The target was a DUF3293 domain-containing protein from a Saprospiraceae bacterium.

Target sequence: MDDSYRPIDERLLEAFRQTTYRIFDPPVEIRIGQPNAELDALLLRLSRQNWFFITAWNPGARPLSEADNRRRQRTLLDGLRREDWTVLSGESVADAGDWPPEPSYWVAGAGREAAIAWGRKFGQAAVVFGTLYRRPELLWLQ

Starting nanobody, numbered sequentially along the chain: QVQLVESGGGLVQAEGSLRLSCLVSGDTPGVYFEGWYRQAPGKQREFVARIRFDGVTKYADSVRGRFTISKDNSKKTLYLQMGSLQPEDTAVYYCRLGGPVSYWGQGTQVTVSS

The predicted pose of the binder on its target:
Amino acid sequence: MDDSYRPIDERLLEAFRQTTYRIFDPPVEIRIGQPNAELDALLLRLSRQNWFFITAWNPGARPLSEADNRRRQRTLLDGLRREDWTVLSGESVADAGDWPPEPSYWVAGAGREAAIAWGRKFGQAAVVFGTLYRRPELLWLQ
Amino acid sequence: QVQLVESGGGLVQAEGSLRLSCLVSGDTPGVYFEGWYRQAPGKQREFVARIRFDGVTKYADSVRGRFTISKDNSKKTLYLQMGSLQPEDTAVYYCRLGGPVSYWGQGTQVTVSS
Repeated sequence: MDDSYRPIDERLLEAFRQTTYRIFDPPVEIRIGQPNAELDALLLRLSRQNWFFITAWNPGARPLSEADNRRRQRTLLDGLRREDWTVLSGESVADAGDWPPEPSYWVAGAGREAAIAWGRKFGQAAVVFGTLYRRPELLWLQ
Repeated sequence: QVQLVESGGGLVQAEGSLRLSCLVSGDTPGVYFEGWYRQAPGKQREFVARIRFDGVTKYADSVRGRFTISKDNSKKTLYLQMGSLQPEDTAVYYCRLGGPVSYWGQGTQVTVSS
């Protein structure tokens, strides 16, 4: 079915929901709207309540060169590490397969407002946010 | 709203050439590549050529060496230069923007007579 008549933000939001957000170590796979016992266990072990998943890659879902994306990602990581947060490496992998995986960070100890502020600072269309025992949600930033 | 408008199709004799254009209007976040597909009567739509956002190209085996894809970003126009055309190239040609979402044009008819 041709979806070109729909607003672009609705189509992107759908694509972001049809994505796996992965933490590499410990290995945890996160899906929007799905309970996640492994994620809850990780949060309990870290004594953290809130988390978000963020990248600096391809701001606004607009591709950049690998060199530019690596530079942006380094700036993001450096900034995150100045906060009193847990930062673990990961990636997002879209179900569709036409979009390459994006290196990302899972960040615990930060609240909803921080997730929004950091996502906007790096020009991201959305970030993923969650709380212990709650289903992950997608925060649209545009 | 995104619109893709193909043009440049028509009737051409075998061994002839045509250049297809696809004008893109609207904002297109989420686009990783732009390409051309074709559909002959009674057949499924098939890949012809694509160009990635960084310029890397890919071609179907059946058109490699005869067709060239290119993009003019200032004109927001995707091109397909088709040479050495054969009757088997007869089809409706569609442009596509691909990524997390697909955008399709309405198509332009190419007919190659023997």

All structures were computed, and each replacement's effect was inferred from a model's assessment of the interface rather than measured.

## Variant 1: P29L

P29L was predicted to weaken binding relative to the starting nanobody. Pro29, in CDR1, had rested against the target's Ile8 and Arg62. With leucine the complex could not be modelled reliably, leaving the cause unclear. The starting sequence remained the best design so far.

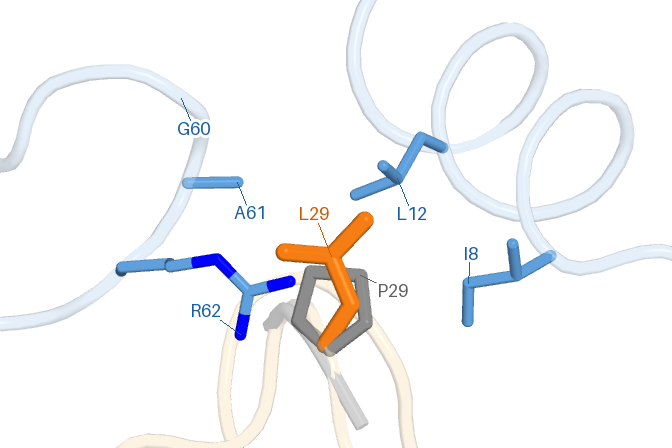
P29L near the target's Ile8, Leu12 and Arg62, with the old side chain gray, the new one orange and target residues blue. Throughout, dashed lines are the polar contacts of just the one model drawn; the text follows the consensus of the predictions, so the two can differ.

## Variant 2: V31E/F33K

Predicted binding fell sharply with V31E/F33K. In CDR1, Val31 had grazed the target's Ala61, Pro63 and Trp99, while Phe33 lay against its Asp98. Lysine might have paired with that aspartate, but no dependable pose emerged. Introducing two charges beside a partly nonpolar surface may have been costly.

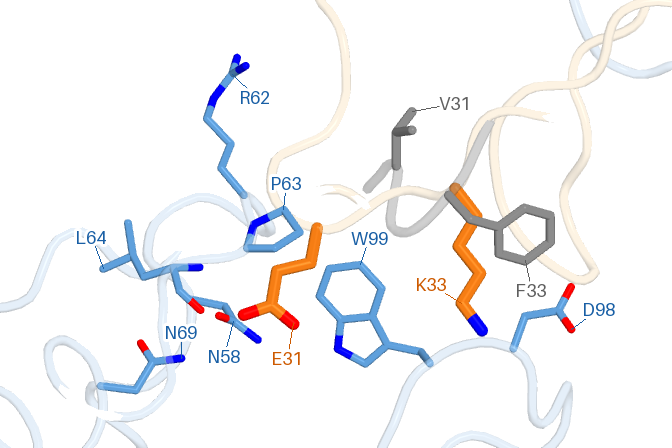
V31E/F33K laid onto the earlier pose, near the target's Pro63, Asp98 and Trp99.

## Variant 3: P100D

P100D was predicted to weaken binding greatly. The nanobody's Pro100, in CDR3, had leaned on the target's Trp99, and the aspartate variant had no convincing placement. A carboxylate is expensive to strip of water, so it was probably a poor neighbour for the indole ring.

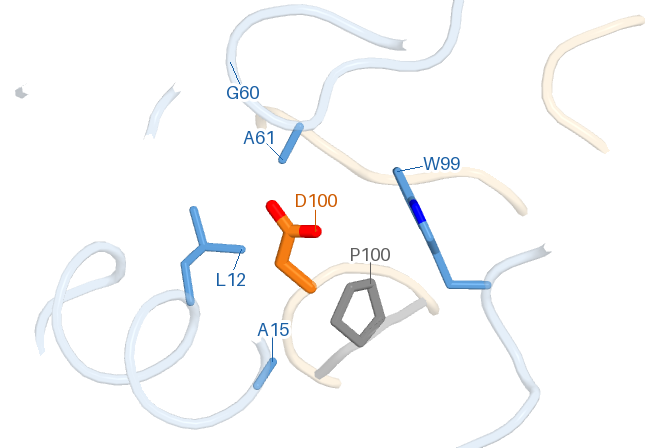
P100D superimposed on the earlier pose, with the target's Leu12, Ala15 and Trp99.

## Variant 4: P29G/F33Y

P29G/F33Y was predicted to strengthen binding and became the best design so far. Gly29 traded proline's packing for a backbone hydrogen bond to the target's Arg62, while Tyr33 kept the contact with Asp98. The nanobody's Val2 gained hydrogen bonds to the target's Ser4, and its Pro100 reached Leu12, although Gly30 lost its backbone bond to Ala61. A more flexible CDR1 may have let the interface resettle, but neither replacement could be credited alone.

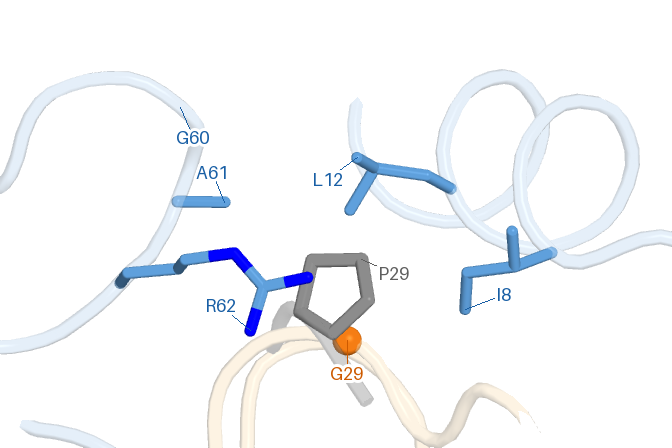
P29G beside the target's Ile8, Ala61 and Arg62.

## Variant 5: G29A/F53W

G29A/F53W brought a large predicted loss of binding. Gly29 had been hydrogen bonded to the target's Arg62, and Phe53, in CDR2, had covered its Pro63 and Leu64. Both side chains grew, but the resulting pose was too uncertain to show whether either was crowded.

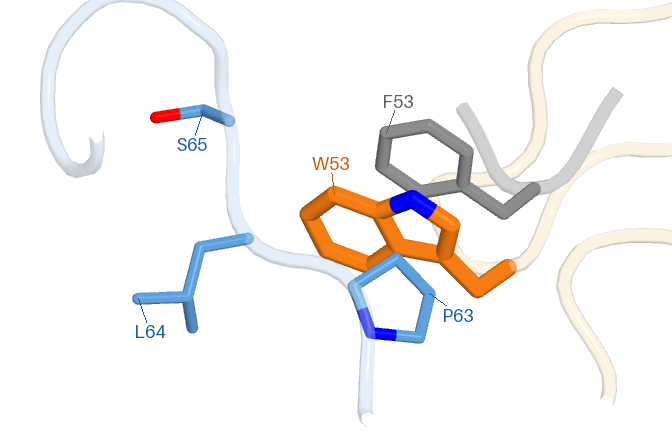
F53W beside the target's Pro63, Leu64 and Ser65.

## Variant 6: T28E/Y32K

Binding was predicted to be much weaker with T28E/Y32K, and no reliable complex was obtained. In CDR1, Thr28 had only brushed the target's Ile8, whereas Tyr32 sat against its Pro63, Trp99 and Pro100. Such a cluster of rings suits an aromatic partner, making the loss of tyrosine the likelier cause.

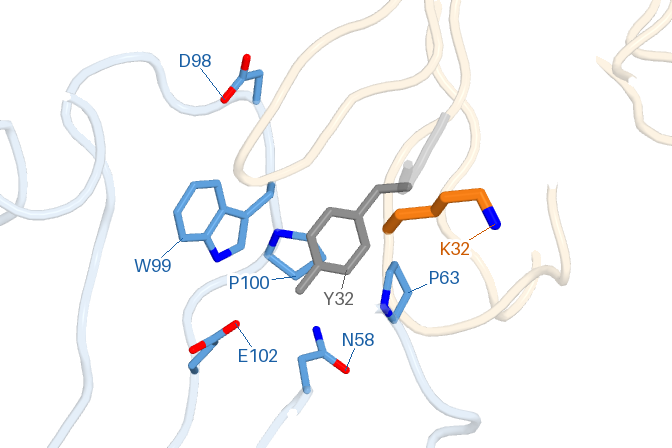
Y32K among the target's Pro63, Trp99 and Pro100.

## Variant 7: G29D/G99F

G29D/G99F was also predicted to weaken binding severely. Gly29 had bonded to the target's Arg62, and Gly99, in CDR3, had lain just within reach of its Asp98 and Trp99. Without a trustworthy pose, any new pairing was speculative. Glycine permits tight turns and close approaches, either of which the larger residues might have prevented.

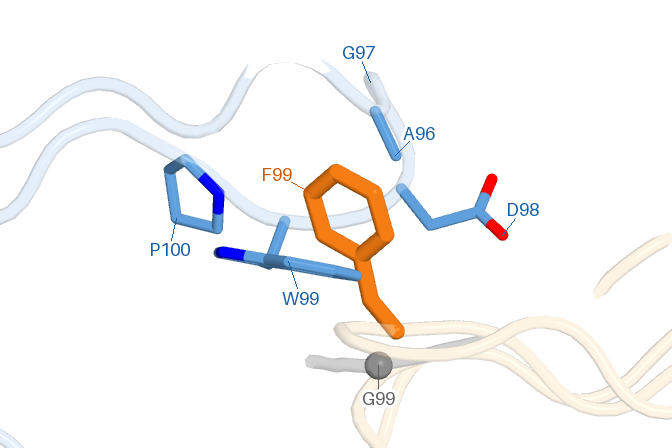
G99F laid onto the earlier pose, near the target's Ala96, Asp98 and Trp99.

## Variant 8: V31T/G99R

With V31T/G99R, predicted binding dropped steeply and the nanobody's placement became uncertain. Val31 had made only a glancing contact with the target's Pro63, and threonine is similar in size. Suspicion therefore fell more on replacing Gly99 with a long, charged side chain beside the target's Asp98 and Trp99.

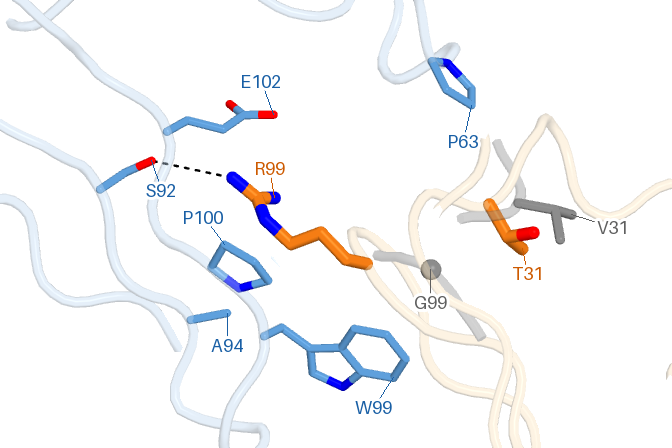
V31T/G99R with the target's Pro63, Trp99 and Glu102.

## Variant 9: P100L

P100L was predicted to strengthen binding greatly and was carried forward with Gly29 and Tyr33. Proline had touched the target's Leu12 and Trp99; leucine kept both and reached Ala15 and Phe16 on the helix as well. The nanobody's Gly30 regained its backbone bond to Ala61, while Val2 lost its bonds to Ser4. Fuller burial in this hydrophobic patch probably explained the gain, and fitted the poor result with aspartate.

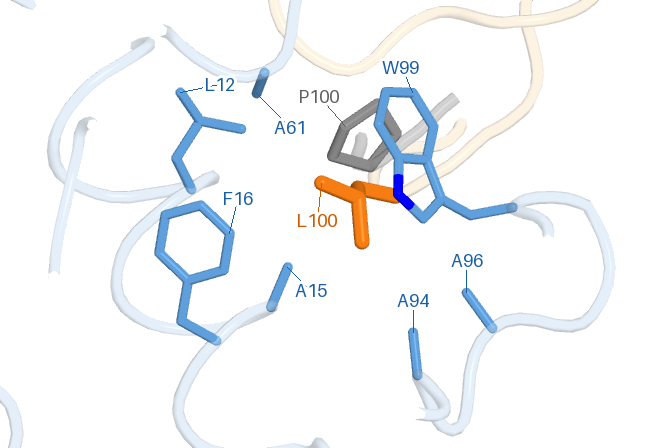
P100L among the target's Leu12, Ala15, Phe16 and Trp99.

## Variant 10: G30D/R96Q

G30D/R96Q was predicted to bind far more weakly than the new best design so far. Gly30, in CDR1, had formed a main-chain hydrogen bond with the target's Ala61, and Arg96, in CDR3, a salt bridge with its Asp98. Aspartate may have hindered the close backbone approach, but with no credible pose its effect could not be separated from the glutamine's.

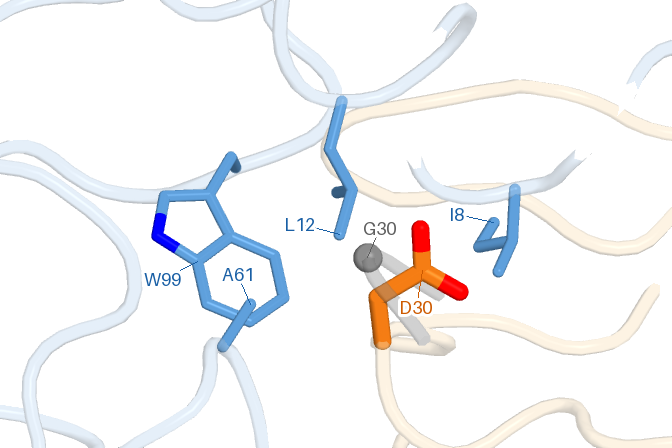
G30D near the target's Leu12, Ala61 and Trp99.

## Variant 11: G98I/Y103N

The CDR3 pair G98I/Y103N was predicted to weaken binding. Ile98 pressed against the target's Asp98, which glycine had scarcely reached, and Asn103 hydrogen bonded to Arg11 in place of tyrosine's packing. The nanobody's Val2 and Val101 gained contacts with Ser4 and Leu12, respectively. However, its Gly30 lost the bond to Ala61 and Tyr33 came away from Asp98, suggesting that the gains came at the expense of CDR1.

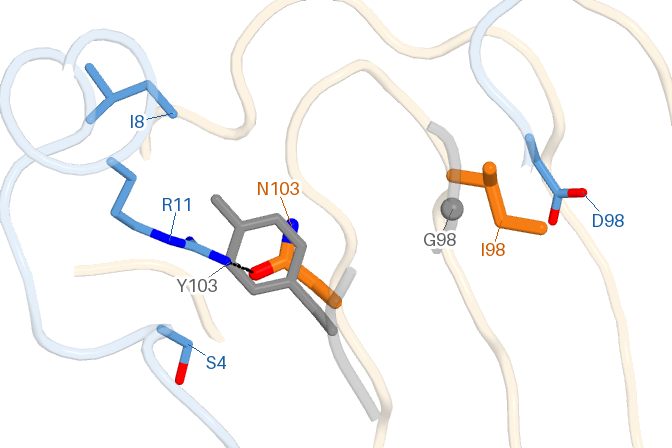
G98I/Y103N with the target's Ser4, Arg11 and Asp98.

## Variant 12: G29L

G29L left predicted binding essentially unchanged, so glycine stayed. Leucine lay against the target's Ile8, Leu12 and Arg62, which Gly29 by then only skimmed. The extra packing brought no evident benefit. Leucine had been unfavorable against proline in the starting design, so its effect apparently depended on the background and the residue displaced.

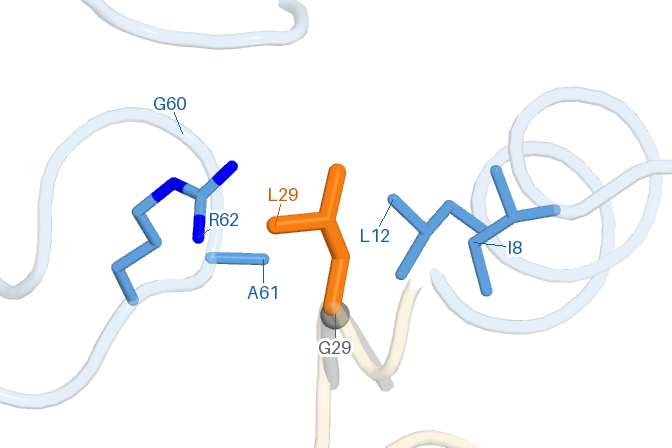
G29L beside the target's Ile8, Leu12 and Arg62.

## Variant 13: Y33H/F53Y

Weaker binding was predicted for Y33H/F53Y. The smaller His33 hardly reached the target's Asp98, against which tyrosine had rested. Tyr53 kept the contact with Pro63 but exchanged packing on Leu64 for a hydrogen bond to its backbone. That bond apparently did not repay the packing lost at the two sites.

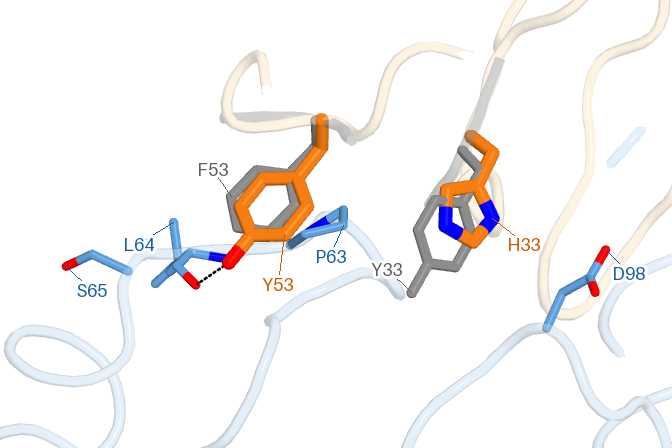
Y33H/F53Y with the target's Pro63, Leu64 and Asp98.

## Variant 14: G29A/R96W

G29A/R96W was predicted to strengthen binding and became the best design so far, retaining Tyr33 and Leu100. Ala29 settled against the target's Arg62, firming up glycine's marginal contact, and Trp96 packed against Asp98 in place of arginine's salt bridge. The ion pair was thus dispensable here, perhaps because a broad ring could cover the same surface. The two contributions were not separated.

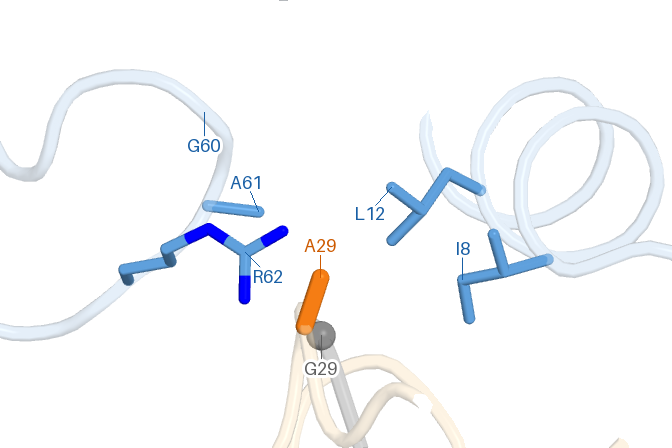
G29A near the target's Ile8, Ala61 and Arg62.

## Variant 15: Y33L/F53W

Y33L/F53W lowered the predicted binding strength. Leu33 still touched the target's Asp98, and Trp53 added Ser65 to phenylalanine's contacts with Pro63 and Leu64. These contacts did not explain the loss, although both variants carrying Trp53 had now fared poorly.

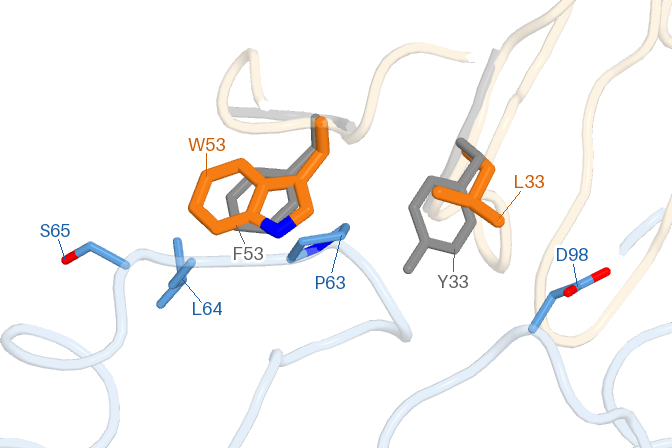
Y33L/F53W with the target's Pro63, Leu64, Ser65 and Asp98.

## Variant 16: Y32R/L100T

Y32R/L100T was predicted to weaken binding drastically and gave no dependable pose. Tyr32 had engaged the target's Pro63, Trp99 and Pro100, and Leu100 its Ala15, Phe16 and Trp99. A charged chain and a short polar one probably served these hydrophobic surfaces poorly, stripping Trp99 of two partners at once.

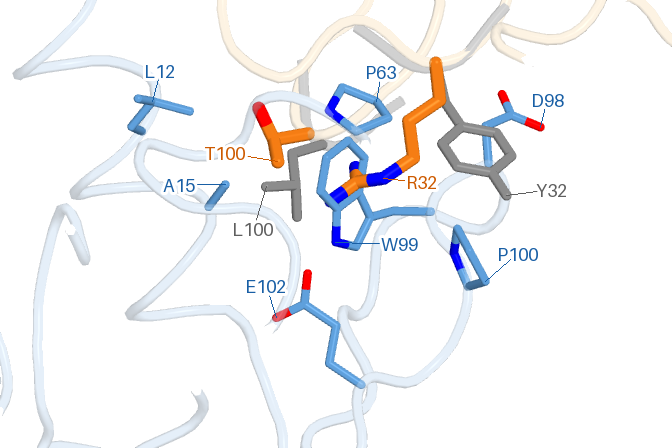
Y32R/L100T placed on the earlier pose, with the target's Ala15, Pro63, Trp99 and Pro100.

## Variant 17: G99Y/Y103E

A large predicted weakening followed G99Y/Y103E. Gly99 had skirted the target's Ala96, Asp98 and Trp99, while Tyr103 lay against its Ser4 and Arg11. The model was too uncertain to support a glutamate salt bridge with Arg11. Every bulky residue tried at nanobody position 99 had accompanied a large loss, suggesting limited room, though none was tested alone.

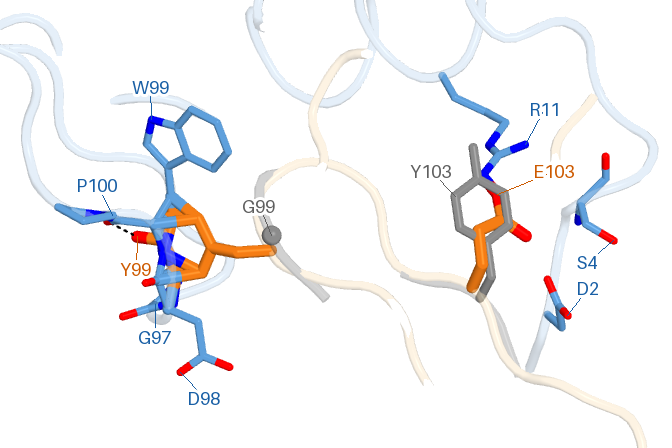
G99Y/Y103E near the target's Ser4, Arg11, Asp98 and Trp99.

## Variant 18: Y33R/F53L

Y33R/F53L was predicted to weaken binding greatly. Arg33 kept tyrosine's contact with the target's Asp98 and added a salt bridge, whereas Leu53 held Pro63 but lost Leu64. The nanobody's Leu100 and Val101 also picked up Leu12 and Ile8, respectively. Losing two aromatic rings may have outweighed these gains, but the contacts did not fully account for so large a drop.

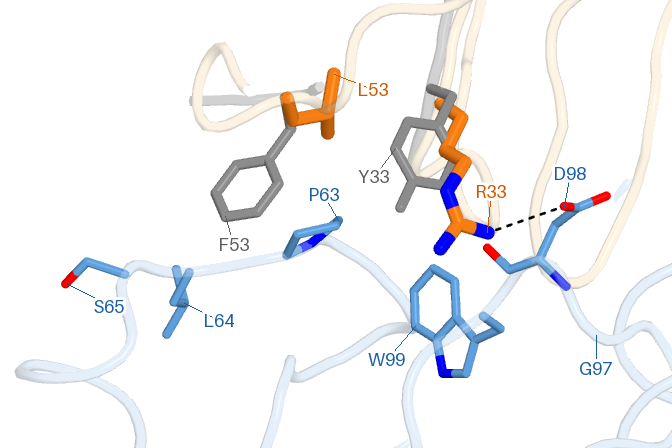
Y33R/F53L with the target's Pro63, Leu64 and Asp98.

## The overall best design

Variant 14 was the best overall, differing from the start by P29A/F33Y/R96W/P100L. It was predicted to bind much more strongly, with a confidently modelled interface.

Final sequence: QVQLVESGGGLVQAEGSLRLSCLVSGDTAGVYYEGWYRQAPGKQREFVARIRFDGVTKYADSVRGRFTISKDNSKKTLYLQMGSLQPEDTAVYYCWLGGLVSYWGQGTQVTVSS

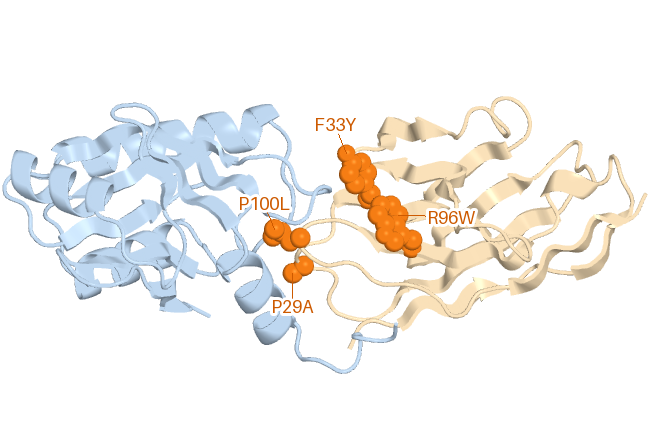
The final complex, with the target pale blue, the nanobody pale orange and side chains that differ from the start as orange spheres.

## What the target wants from a binder

The predictions favored hydrophobic cover on and around the target's Trp99. The clearest gain came from leucine at nanobody position 100, reaching Ala15 and Phe16. Tyr32 lay against the target's Pro63, Trp99 and Pro100, and Phe53 covered Pro63 and Leu64. At the target's Asp98, the favored design offered aromatic packing from Tyr33 and Trp96 rather than a salt bridge.

In CDR1, Asp27 paired with the target's Arg62 and Gly30 bonded to the Ala61 backbone, while position 29 took a small residue in the improved designs and tolerated leucine in one background. Val101 and Tyr103 in CDR3 rested against the target's Arg11.

The predictions argued against charged or small polar residues at nanobody positions 32 and 100, bulk in place of Gly99, positive charge at 33, and replacing Phe53. Most of these cautions came from paired replacements and remained tentative. A new hydrogen bond or salt bridge was not enough to improve predicted binding when established packing was lost.